# HicB family toxin-antitoxin system: a minibinder notebook

The target is a HicB family toxin-antitoxin system protein from Microbacteriaceae, and the sequence shown may be one domain of it.

Target sequence: MMTFDVVATREGKWWMVTIPALDGLTQARRLSEAGVMAREFIASTLEISVDEVGVHVEVDAVGEVHGIVKTLDAIRAERLRAEALERDATNAASDLAKRLVQQNVPLRDIGTVLGVSHQRAHQLVSR

Starting minibinder: MSEKDKRIVEYQKKQIKEDEEKIVKILKKAYENGEKLTEKEQELIKLKLKLIKQMEELIQDLLQD

Modelled complex:
């Protein structure tokens, strides 16, 4: 299966869909149809079955709103960073919990020190 | 009509002409050889006719703006 990147831009009543690899242009009434329209254009142009064509649709402009792809990429990057920070905090809490176990601190007291439940303290020690 | 719209209309008219010529070529070959269209040829013709209709709708909208 051949996969193409295509870009949808809102123009009036139409979503204009560009296919850079083929220097192609097609259109759709609804954004949900942009993928199907692009696959059909590509299949017709290359004279292959639509089933052999995949597309990845990106929306880059809606009216005066531009840079949508760049903005979505930035949002994804921030979400990934937040996930990494959460993992780092959990790992640090686990390391502290394990060191407290080595000092014979009971799990209930480890939970109090970390500000977490008894059950959560048990989870952190067992990681 | 904007210059961008004129370029879109010209592009679409060229695409329609190319699709129509391909359809005629496929039909003419089958007729001359006394052969039925293959399933692949039938699907391609249906697809090109669908795309032609959609391109004509876009052209109509752009010319009426």
């Amino acid at each position: 299966m051949m996969t193409f990147d295509v870009v949808a831009t809102r123009e009036g009543k139409w979503w204009m869909v560009t296919i850079p690899a083929l220097d192609g242009l097609t259109q759709a009434r609804r954004l949900s149809e942009a993928g199907v329209m692009a696959r059909e254009f590509i299949a017709s142009t290359l004279e292959i079955s639509v089933d052999e064509v995949g597309v990845h649709v990106e929306v880059d402009a809606v009216g005066e709103v531009h840079g949508i792809v760049k903005t979505l990429d930035a949002i994804r990057a921030e979400r990934l960073r937040a996930e990494a920070l959460e993992r780092d905090a959990t790992n640090a809490a686990s390391d502290l919990a394990k060191r407290l176990v080595q000092q014979n601190v009971p799990l209930r007291d480890i939970g109090t020190v970390l500000g977490v439940s008894h059950q959560r303290a048990h989870q952190l020690v067992s990681r | 009509m904007s210059e961008k719209d004129k370029r879109i209309v010209e592009y679409q008219k060229k695409q329609i002409k190319e699709d129509e010529e391909k359809i005629v070529k496929i039909l003419k070959k089958a007729y001359e050889n006394g052969e039925k269209l293959t399933e692949k040829e039938q699907e391609l013709i249906k697809l090109k006719l669908k795309l032609i209709k959609q391109m004509e709708e876009l052209i109509q909208d752009l010319l009426q703006d």

Every structure and every binding effect below is computed from structure-based predictions; none of it has been measured.

## Helix 2, from Asp61 to Leu47

The first mutant carries two mutations in the binder's helix 2, Gln54 to Pro and Asp61 to Pro. Swap them in and the design is predicted to end up a weaker binder than the starting design, which remains the current lead. Before the change, the backbone of binder Gln54 hydrogen-bonds to target Gln27, and its side chain rests against target Met37. Binder Asp61 forms salt bridges with target Lys13 and Arg29 and a hydrogen bond with target Trp14. Pro54 keeps only the Met37 contact, and Pro61 has no lasting contact with the target. Proline has no charge to offer Lys13 and Arg29 and sits poorly inside a helix, which probably explains the loss, though the pair doesn't show which mutation costs more.

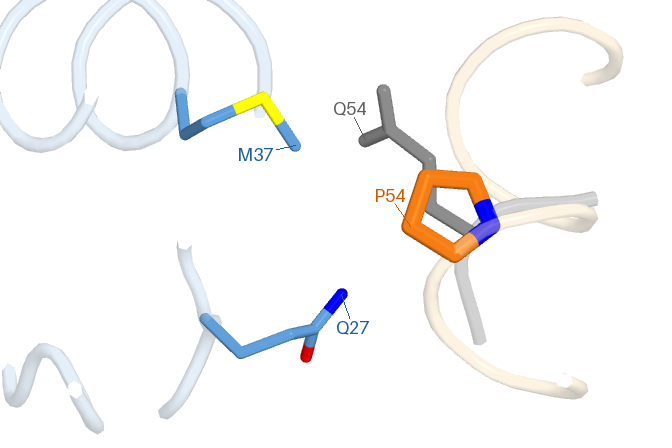
Close-up of the binder mutation Gln54 to Pro, with the old side chain in gray, the new one in orange, and target residues Gln27 and Met37 in blue. The close-ups each come from a single predicted structure, whose polar contacts are dashed; the discussion ignores those that don't recur across predictions.

The next mutant combines Gln15 to Met in helix 1 with Leu47 to Gln in helix 2. The pair seems to hurt badly: predicted binding falls far below that of the current lead, which is kept. Binder Gln15 has only a marginal contact with target Phe41 to begin with. Binder Leu47 does more, lying against target Glu40, Ala43 and Ser44. In the mutant, the model can't place either new side chain with confidence, so the new contacts can't be read. One plausible reason is that glutamine is too polar to replace a greasy leucine beside Ala43, but Met15 may share the blame.

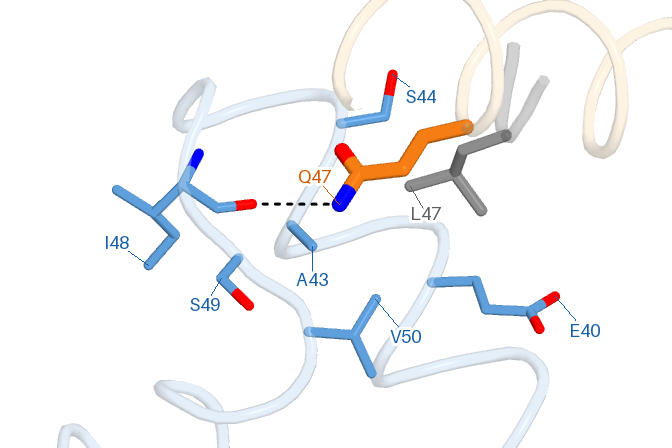
Close-up of the binder mutation Leu47 to Gln, with target residues Glu40, Ala43, Ser44, Ile48, Ser49 and Val50.

Leu51 to Ser is a single mutation, one helical turn along from position 47. Introduced into the binder, it gives a predicted affinity that is compromised, and the current lead stays in place. Binder Leu51 packs against target Glu40, while Ser51 makes no stable contact. The neighbors shift too. Binder Leu47 trades target Ala43 and Ser44 for Val50, binder Leu44 picks up Ser44, and the backbone hydrogen bond from binder Gln54 to target Gln27 disappears. Serine is smaller and more polar than leucine, so the likely cost is lost hydrophobic packing.

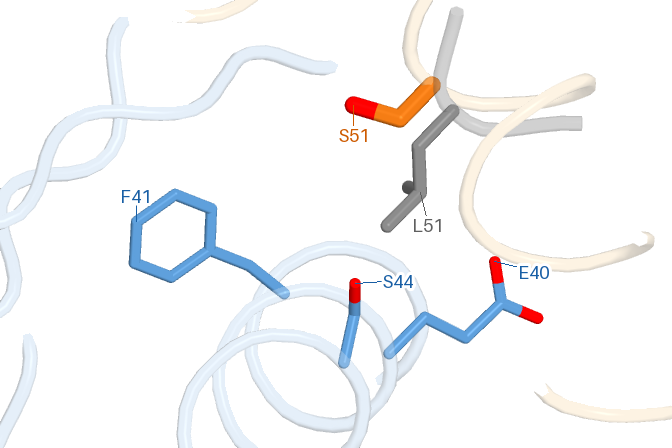
Close-up of the binder mutation Leu51 to Ser, with target residues Glu40, Phe41 and Ser44.

## Polar contacts at Gln27 and Ser44

Gln12 to Asn is a small change in helix 1. This mutant will presumably show binding on par with the current lead, which is not replaced. Binder Gln12 hydrogen-bonds to target Gln27. Asparagine carries the same amide on a shorter side chain, and here it only grazes Gln27. The hydrogen bond is gone, yet the prediction hardly moves, which suggests that this contact contributes little to the modelled affinity.

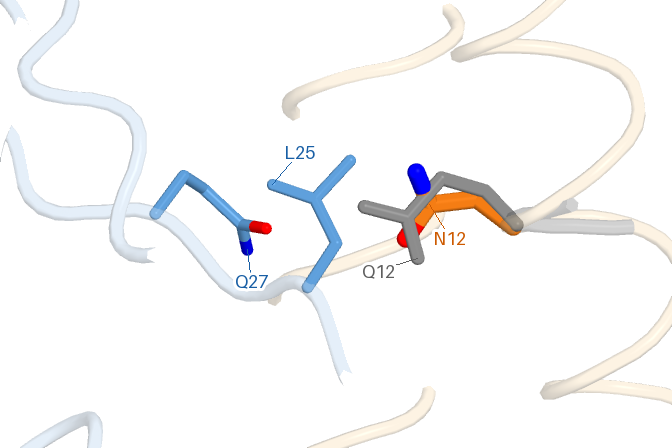
Close-up of the binder mutation Gln12 to Asn, with target residues Leu25 and Gln27.

In helix 2, Lys48 to His is tried alone. Swap it in and the design is predicted to become a weaker binder, so the current lead carries on. Binder Lys48 hydrogen-bonds to target Ser44 and also to that residue's backbone. His48 keeps a hydrogen bond to Ser44 and packs against it, but loses the one to the backbone. Meanwhile binder Lys22 gives up its salt bridge with target Glu47 for a hydrogen bond to the backbone of Ser44, and binder Tyr11 gains one to the backbone of Asp23. The number of contacts barely suffers, so the lost charge pairing at Glu47 is the likelier reason.

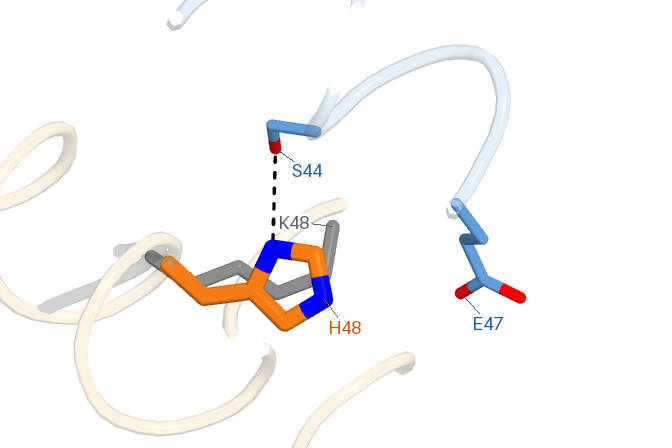
Close-up of the binder mutation Lys48 to His, with target residues Ser44 and Glu47.

## Positions 8 and 47, then 22 and 54

One mutant pairs Ile8 to Tyr in helix 1 with Leu47 to Met in helix 2. Together they seem to hurt, with predicted binding below the current lead's, and neither is carried forward. Tyr8 keeps the contacts Ile8 had with target Met16 and Leu25 and adds packing and a hydrogen bond at Glu11. Met47 still touches target Glu40 and Ala43 but no longer Ser44. Elsewhere, the backbone hydrogen bond from binder Gln54 to target Gln27 is lost, as is the one from binder Lys48 to the backbone of Ser44. Gains and losses are mixed, and the contacts don't say which mutation is responsible.

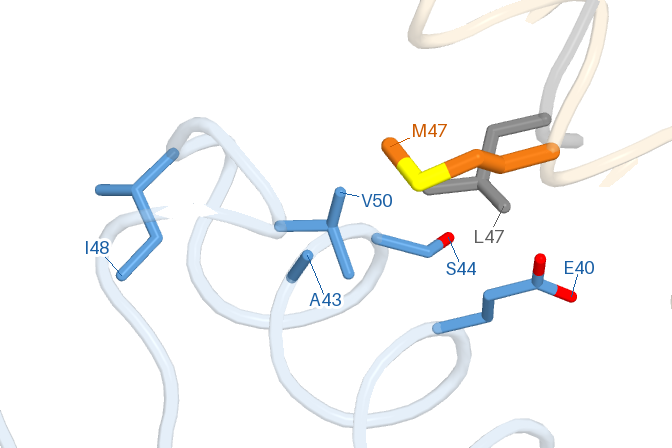
Close-up of the binder mutation Leu47 to Met, with target residues Glu40, Ala43, Ser44, Ile48 and Val50.

Lys22 to Arg and Gln54 to Thr are introduced together. The affinity is predicted to improve, and this mutant becomes the current lead. Arg22 preserves the salt bridge with target Glu47, as expected when one positive side chain replaces another. Thr54 loses the backbone hydrogen bond to target Gln27 but now packs against Trp14, Gln27 and Met37. Binder Leu47 also reaches target Val50, and binder Leu51 reaches Phe41, while binder Asp61 loses its salt bridge with Lys13. The broader packing around Thr54 may be what helps, but the two mutations are never separated.

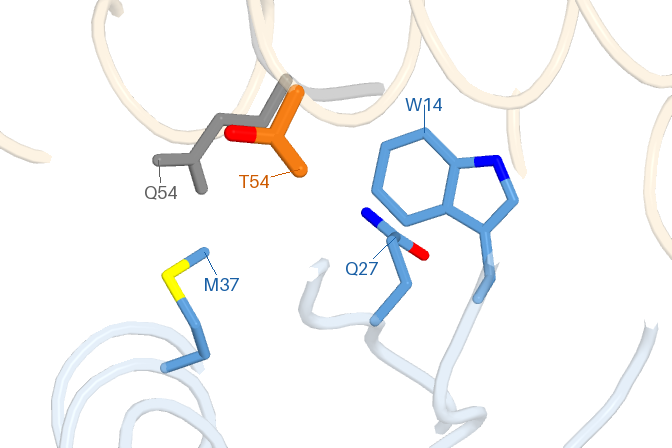
Close-up of the binder mutation Gln54 to Thr, with target residues Trp14, Gln27 and Met37.

## Around Glu47 and Val50

Built on the new lead, the next mutant joins Lys40 to His and Leu51 to Ala, both in helix 2. It will presumably bind on par with the current lead, which is retained. Binder Lys40 only skims target Glu47, whereas His40 hydrogen-bonds to that residue's backbone and packs on Ile48. Binder Leu51 touches target Glu40 and Phe41, and Ala51 touches nothing consistently. A gain at position 40 may be offsetting a loss at position 51, but the pair can't confirm it.

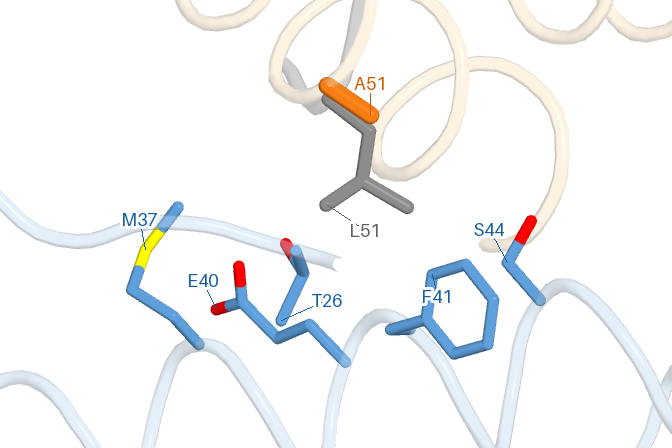
Close-up of the binder mutation Leu51 to Ala, with target residues Thr26, Met37, Glu40, Phe41 and Ser44.

Arg22 to His tests helix 1 on its own. Swap it in and the design is predicted to end up a far weaker binder, so the current lead keeps its arginine. Binder Arg22 forms a salt bridge with target Glu47, while His22 has no more than a fleeting contact there. Binder Lys48 also loses its hydrogen bond to the backbone of Ser44. Histidine is shorter than arginine and mostly uncharged at neutral pH, so it probably makes a poor partner for the negative Glu47.

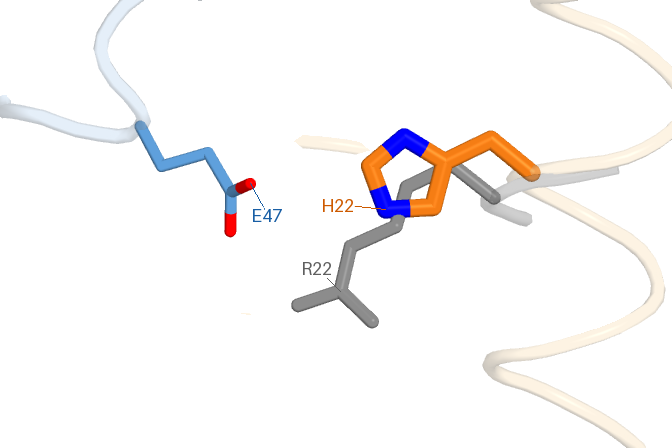
Close-up of the binder mutation Arg22 to His, with target residue Glu47.

Two neighbors in helix 2 change next, Leu47 to Phe and Lys48 to Asn. The combination seems to do serious harm, with predicted binding far below the current lead's, and it is dropped. Phe47 retains target Glu40, Ala43 and Val50 but loses Ser44. Asn48 keeps its hydrogen bond to Ser44 but not the one to that residue's backbone. Further off, binder Arg22 loses its salt bridge with target Glu47, and binder Ile8 comes away from Leu25. The bulkier ring at position 47 may fit poorly here, although Asn48 could contribute as well.

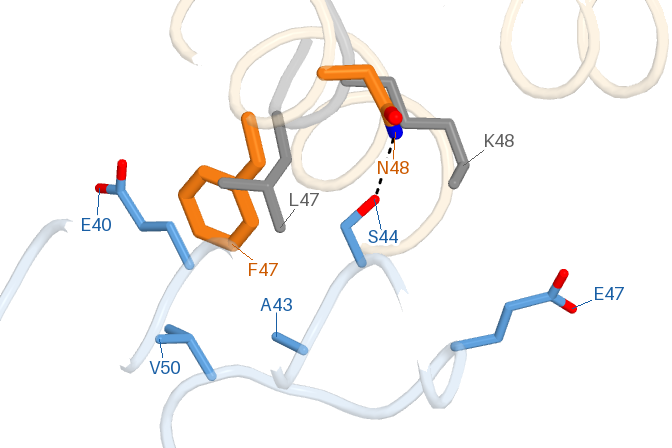
Close-up of the binder mutations Leu47 to Phe and Lys48 to Asn, with target residues Glu40, Ala43, Ser44, Glu47 and Val50.

Another aromatic residue comes in with Leu47 to Tyr, alongside Lys40 to Ser. Introduced into the binder, the pair gives a predicted affinity that is compromised, and the current lead is unchanged. Tyr47 holds on to target Glu40 and Val50 but loses Ala43 and Ser44. Ser40 gives up even the faint contact that Lys40 had with target Glu47, and binder Ile8 again loses Leu25. Tyrosine is larger than leucine and may fit poorly beside Ala43, though Ser40 can't be ruled out as part of the cause.

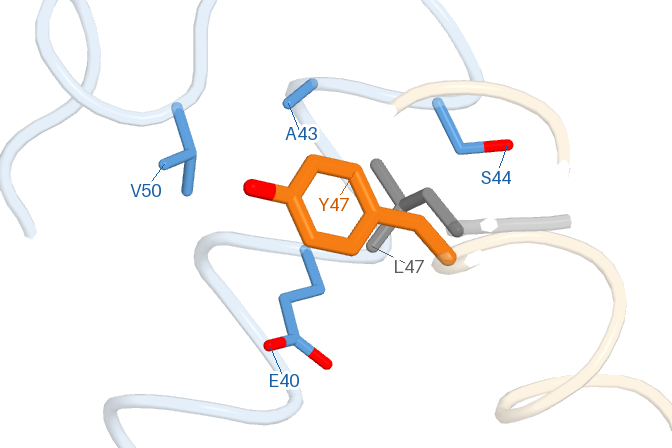
Close-up of the binder mutation Leu47 to Tyr, with target residues Glu40, Ala43, Ser44 and Val50.

## From the Trp14 end to position 40

Glu57 to Ser and Asp61 to Phe both fall toward the end of helix 2. This mutant is predicted to bind far more weakly than the current lead, which stays. Binder Glu57 packs on target Trp14, and Ser57 has no stable contact. Binder Asp61 hydrogen-bonds to Trp14 and pairs with target Arg29, while Phe61 packs on Lys13 and Trp14 instead. Binder Thr54 also loses Trp14 and Gln27. The mutant removes two negative charges from a region where the target is positive, which is a likely reason for the drop, shared between the two positions.

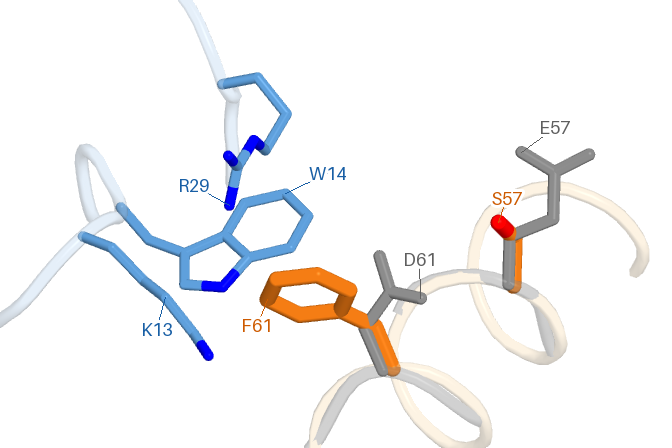
Close-up of the binder mutations Asp61 to Phe and Glu57 to Ser, with the old binder laid onto the new pose and target residues Lys13, Trp14 and Arg29.

At the other end of helix 2, Lys40 to Arg is made alone. Swap it in and the design is predicted to bind just like the current lead, so nothing is carried forward. Binder Lys40 has only a slight contact with target Glu47, and Arg40 packs on target Ile48. The positive charge is kept, and the extra packing seems to add little.

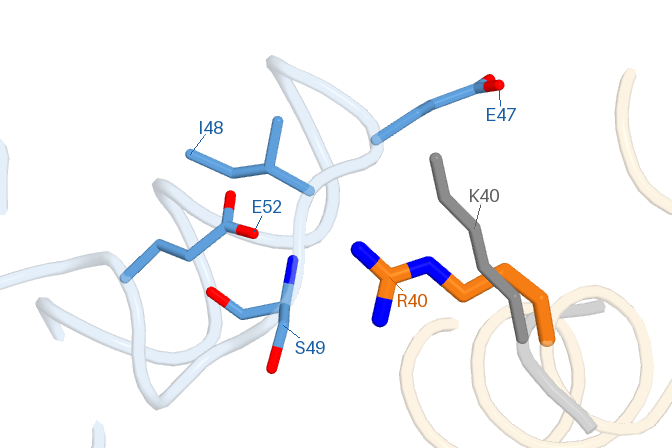
Close-up of the binder mutation Lys40 to Arg, with target residues Glu47, Ile48, Ser49 and Glu52.

## Contacts with Phe41, Trp14 and Glu47

Leu51 to Lys is combined with Leu58 to Phe in helix 2. Together the changes seem to do nothing to predicted binding, and the current lead is kept. Lys51 still packs on target Phe41 but loses Glu40. Phe58 covers the same three target residues as Leu58: Trp14, Met16 and Gln27. Binder Asp61 regains a salt bridge with target Lys13, while binder Thr54 and Glu57 lose their contacts with Trp14. One hydrophobic side chain standing in for another at position 58 fits an even result, though opposing effects within the pair could be hidden.

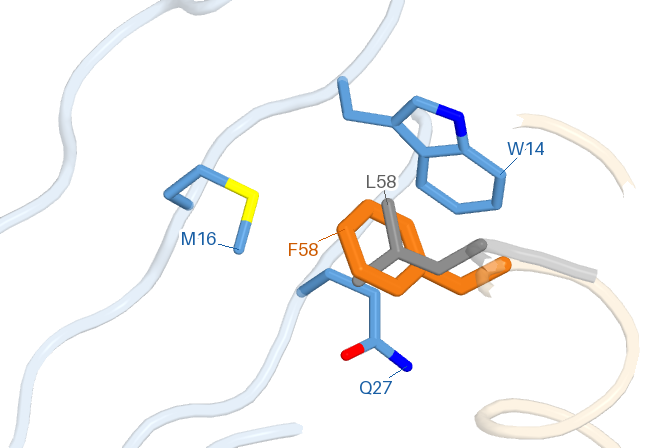
Close-up of the binder mutation Leu58 to Phe, with target residues Trp14, Met16 and Gln27.

The next mutant changes charge at two sites, with Arg22 to Met in helix 1 and Glu57 to Arg in helix 2. Its predicted affinity is severely compromised, and the current lead stands. Met22 can't form the salt bridge with target Glu47 and scarcely meets it. Arg57 still packs on target Trp14 but lies close to target Arg29, which has the same charge. Losing an attraction at one site and adding a repulsion at the other are both likely contributors, in unknown proportion.

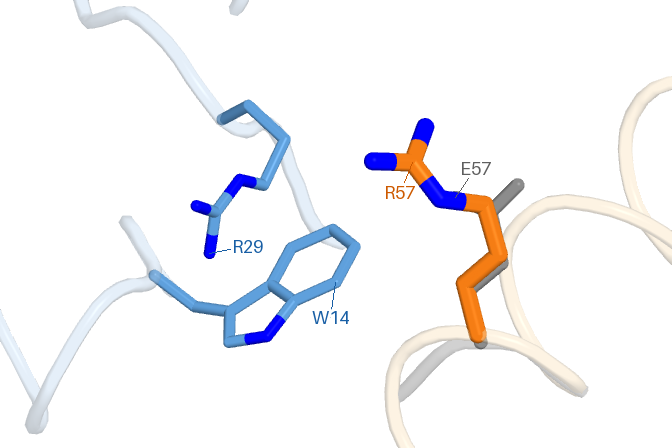
Close-up of the binder mutation Glu57 to Arg, with target residues Trp14 and Arg29.

Leu44 to Phe and Leu51 to Phe put two aromatic rings on helix 2. This mutant is expected to bind far more weakly than the current lead, which is not replaced. Phe44 keeps target Ser44 but loses Glu47. Phe51 gains target Met37 while keeping Glu40 and Phe41. Around them, binder Leu47 loses Val50, and binder Lys48 loses its hydrogen bond to the backbone of Ser44. More contact at position 51 doesn't rescue the prediction, so the added bulk probably disturbs the neighboring packing.

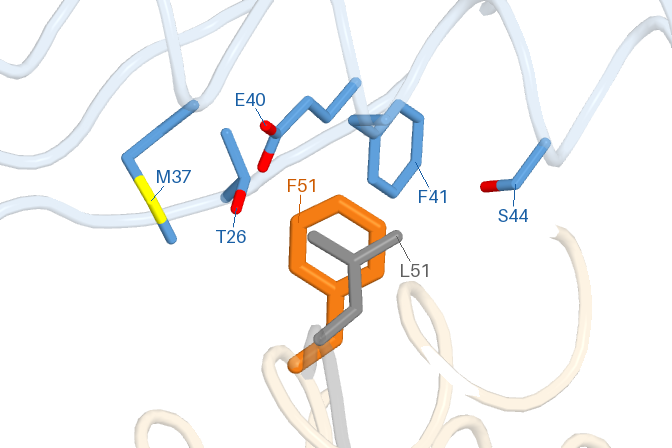
Close-up of the binder mutation Leu51 to Phe, with target residues Thr26, Met37, Glu40, Phe41 and Ser44.

## Glu40 and the Trp14 face

Leu47 to Ile is a single mutation that keeps the side chain the same size. Swap it in and the design is predicted to become a stronger binder, and it takes over as the current lead. The contacts alone would not suggest this: binder Leu47 packs on target Glu40, Ala43, Ser44 and Val50, while Ile47 keeps only Glu40. The one gain is a salt bridge between binder Glu57 and target Arg29, some distance away. That added charge pairing may help, but the improvement is not well explained.

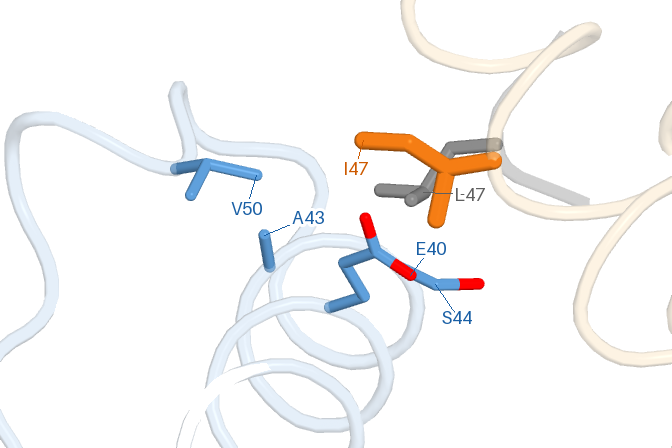
Close-up of the binder mutation Leu47 to Ile, with target residues Glu40, Ala43, Ser44 and Val50.

Two mutations to alanine follow, Asp5 to Ala in helix 1 and Leu58 to Ala in helix 2. The pair seems to help, with predicted binding stronger than before, and this mutant becomes the current lead. Binder Asp5 has no steady contact, and Ala5 just brushes target Glu11. Ala58 keeps target Trp14 but gives up Met16 and Gln27. Binder Ile8 gains packing on Glu11 and Met16, while binder Lys4 loses its salt bridge with Glu11. Removing a negative charge near Glu11 could plausibly help, but the effect of the smaller residue at position 58 can't be separated from it.

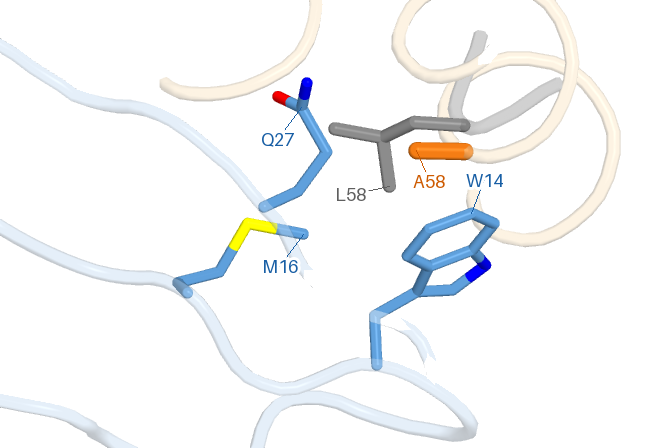
Close-up of the binder mutation Leu58 to Ala, with target residues Trp14, Met16 and Gln27.

## The later part of helix 1

Lys28 to Gln and Lys29 to Asp are introduced together. The predicted affinity is conserved, and the current lead is left as it is. Neither lysine has a steady contact with the target, and neither replacement gains one. With no target residue nearby, even the switch from positive to negative at position 29 has little to act on.

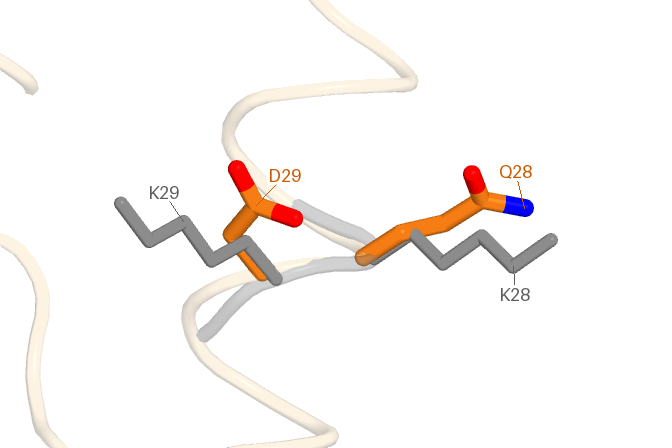
Close-up of the binder mutations Lys28 to Gln and Lys29 to Asp, with no target residue close enough to be drawn.

## The best design

The best design is therefore the mutant that gained Ala5 and Ala58. Relative to the start it carries Asp5 to Ala, Lys22 to Arg, Leu47 to Ile, Gln54 to Thr and Leu58 to Ala, and it is predicted to bind far more strongly than the starting design.

Best design: MSEKAKRIVEYQKKQIKEDEERIVKILKKAYENGEKLTEKEQELIKIKLKLIKTMEEAIQDLLQD

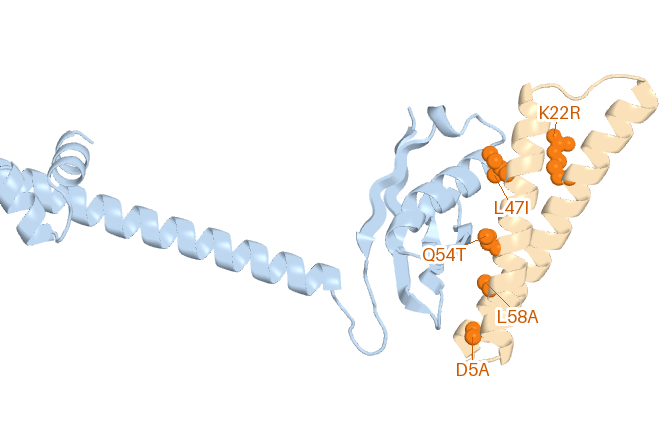
The whole complex of the best design, with the target in pale blue, the binder in pale orange, and the side chains that differ from the start as orange spheres.

## What this target wants from a binder

The predictions favor a positive side chain at binder position 22, facing target Glu47. Arginine serves in the best design, histidine alone is predicted to be costly, and methionine appears in a mutant that fares just as badly.

Position 47 favors a compact aliphatic residue. Isoleucine improves on leucine by itself in the predictions, while glutamine, methionine, phenylalanine and tyrosine all occur in mutants predicted to be weaker, each alongside a second mutation. Lysine is the best residue tried at position 48, beside target Ser44: histidine alone is predicted to weaken binding, and asparagine appears only in a poor pair.

Near target Lys13, Trp14 and Arg29, the predictions favor keeping acidic residues at positions 57 and 61. Every mutant that replaces either one is predicted to be weaker, although none tests a position alone. Threonine at 54 and alanine at 58 belong to pairs with predicted gains, so their own shares remain open.

Position 51 is harder to read. Serine alone is predicted to hurt in the starting design, yet alanine and lysine pass without predicted loss in later pairs. Phenylalanine there, together with phenylalanine at 44, goes badly, so extra aromatic bulk along this stretch is best avoided.

Other positions look more forgiving. Asparagine at 12 and arginine at 40 each leave the prediction unchanged, as does the joint change at 28 and 29, away from the target. Such sites are reasonable places to adjust other properties of the binder, while the predictions favor leaving the charge pairing at Glu47 and the acidic end of helix 2 intact.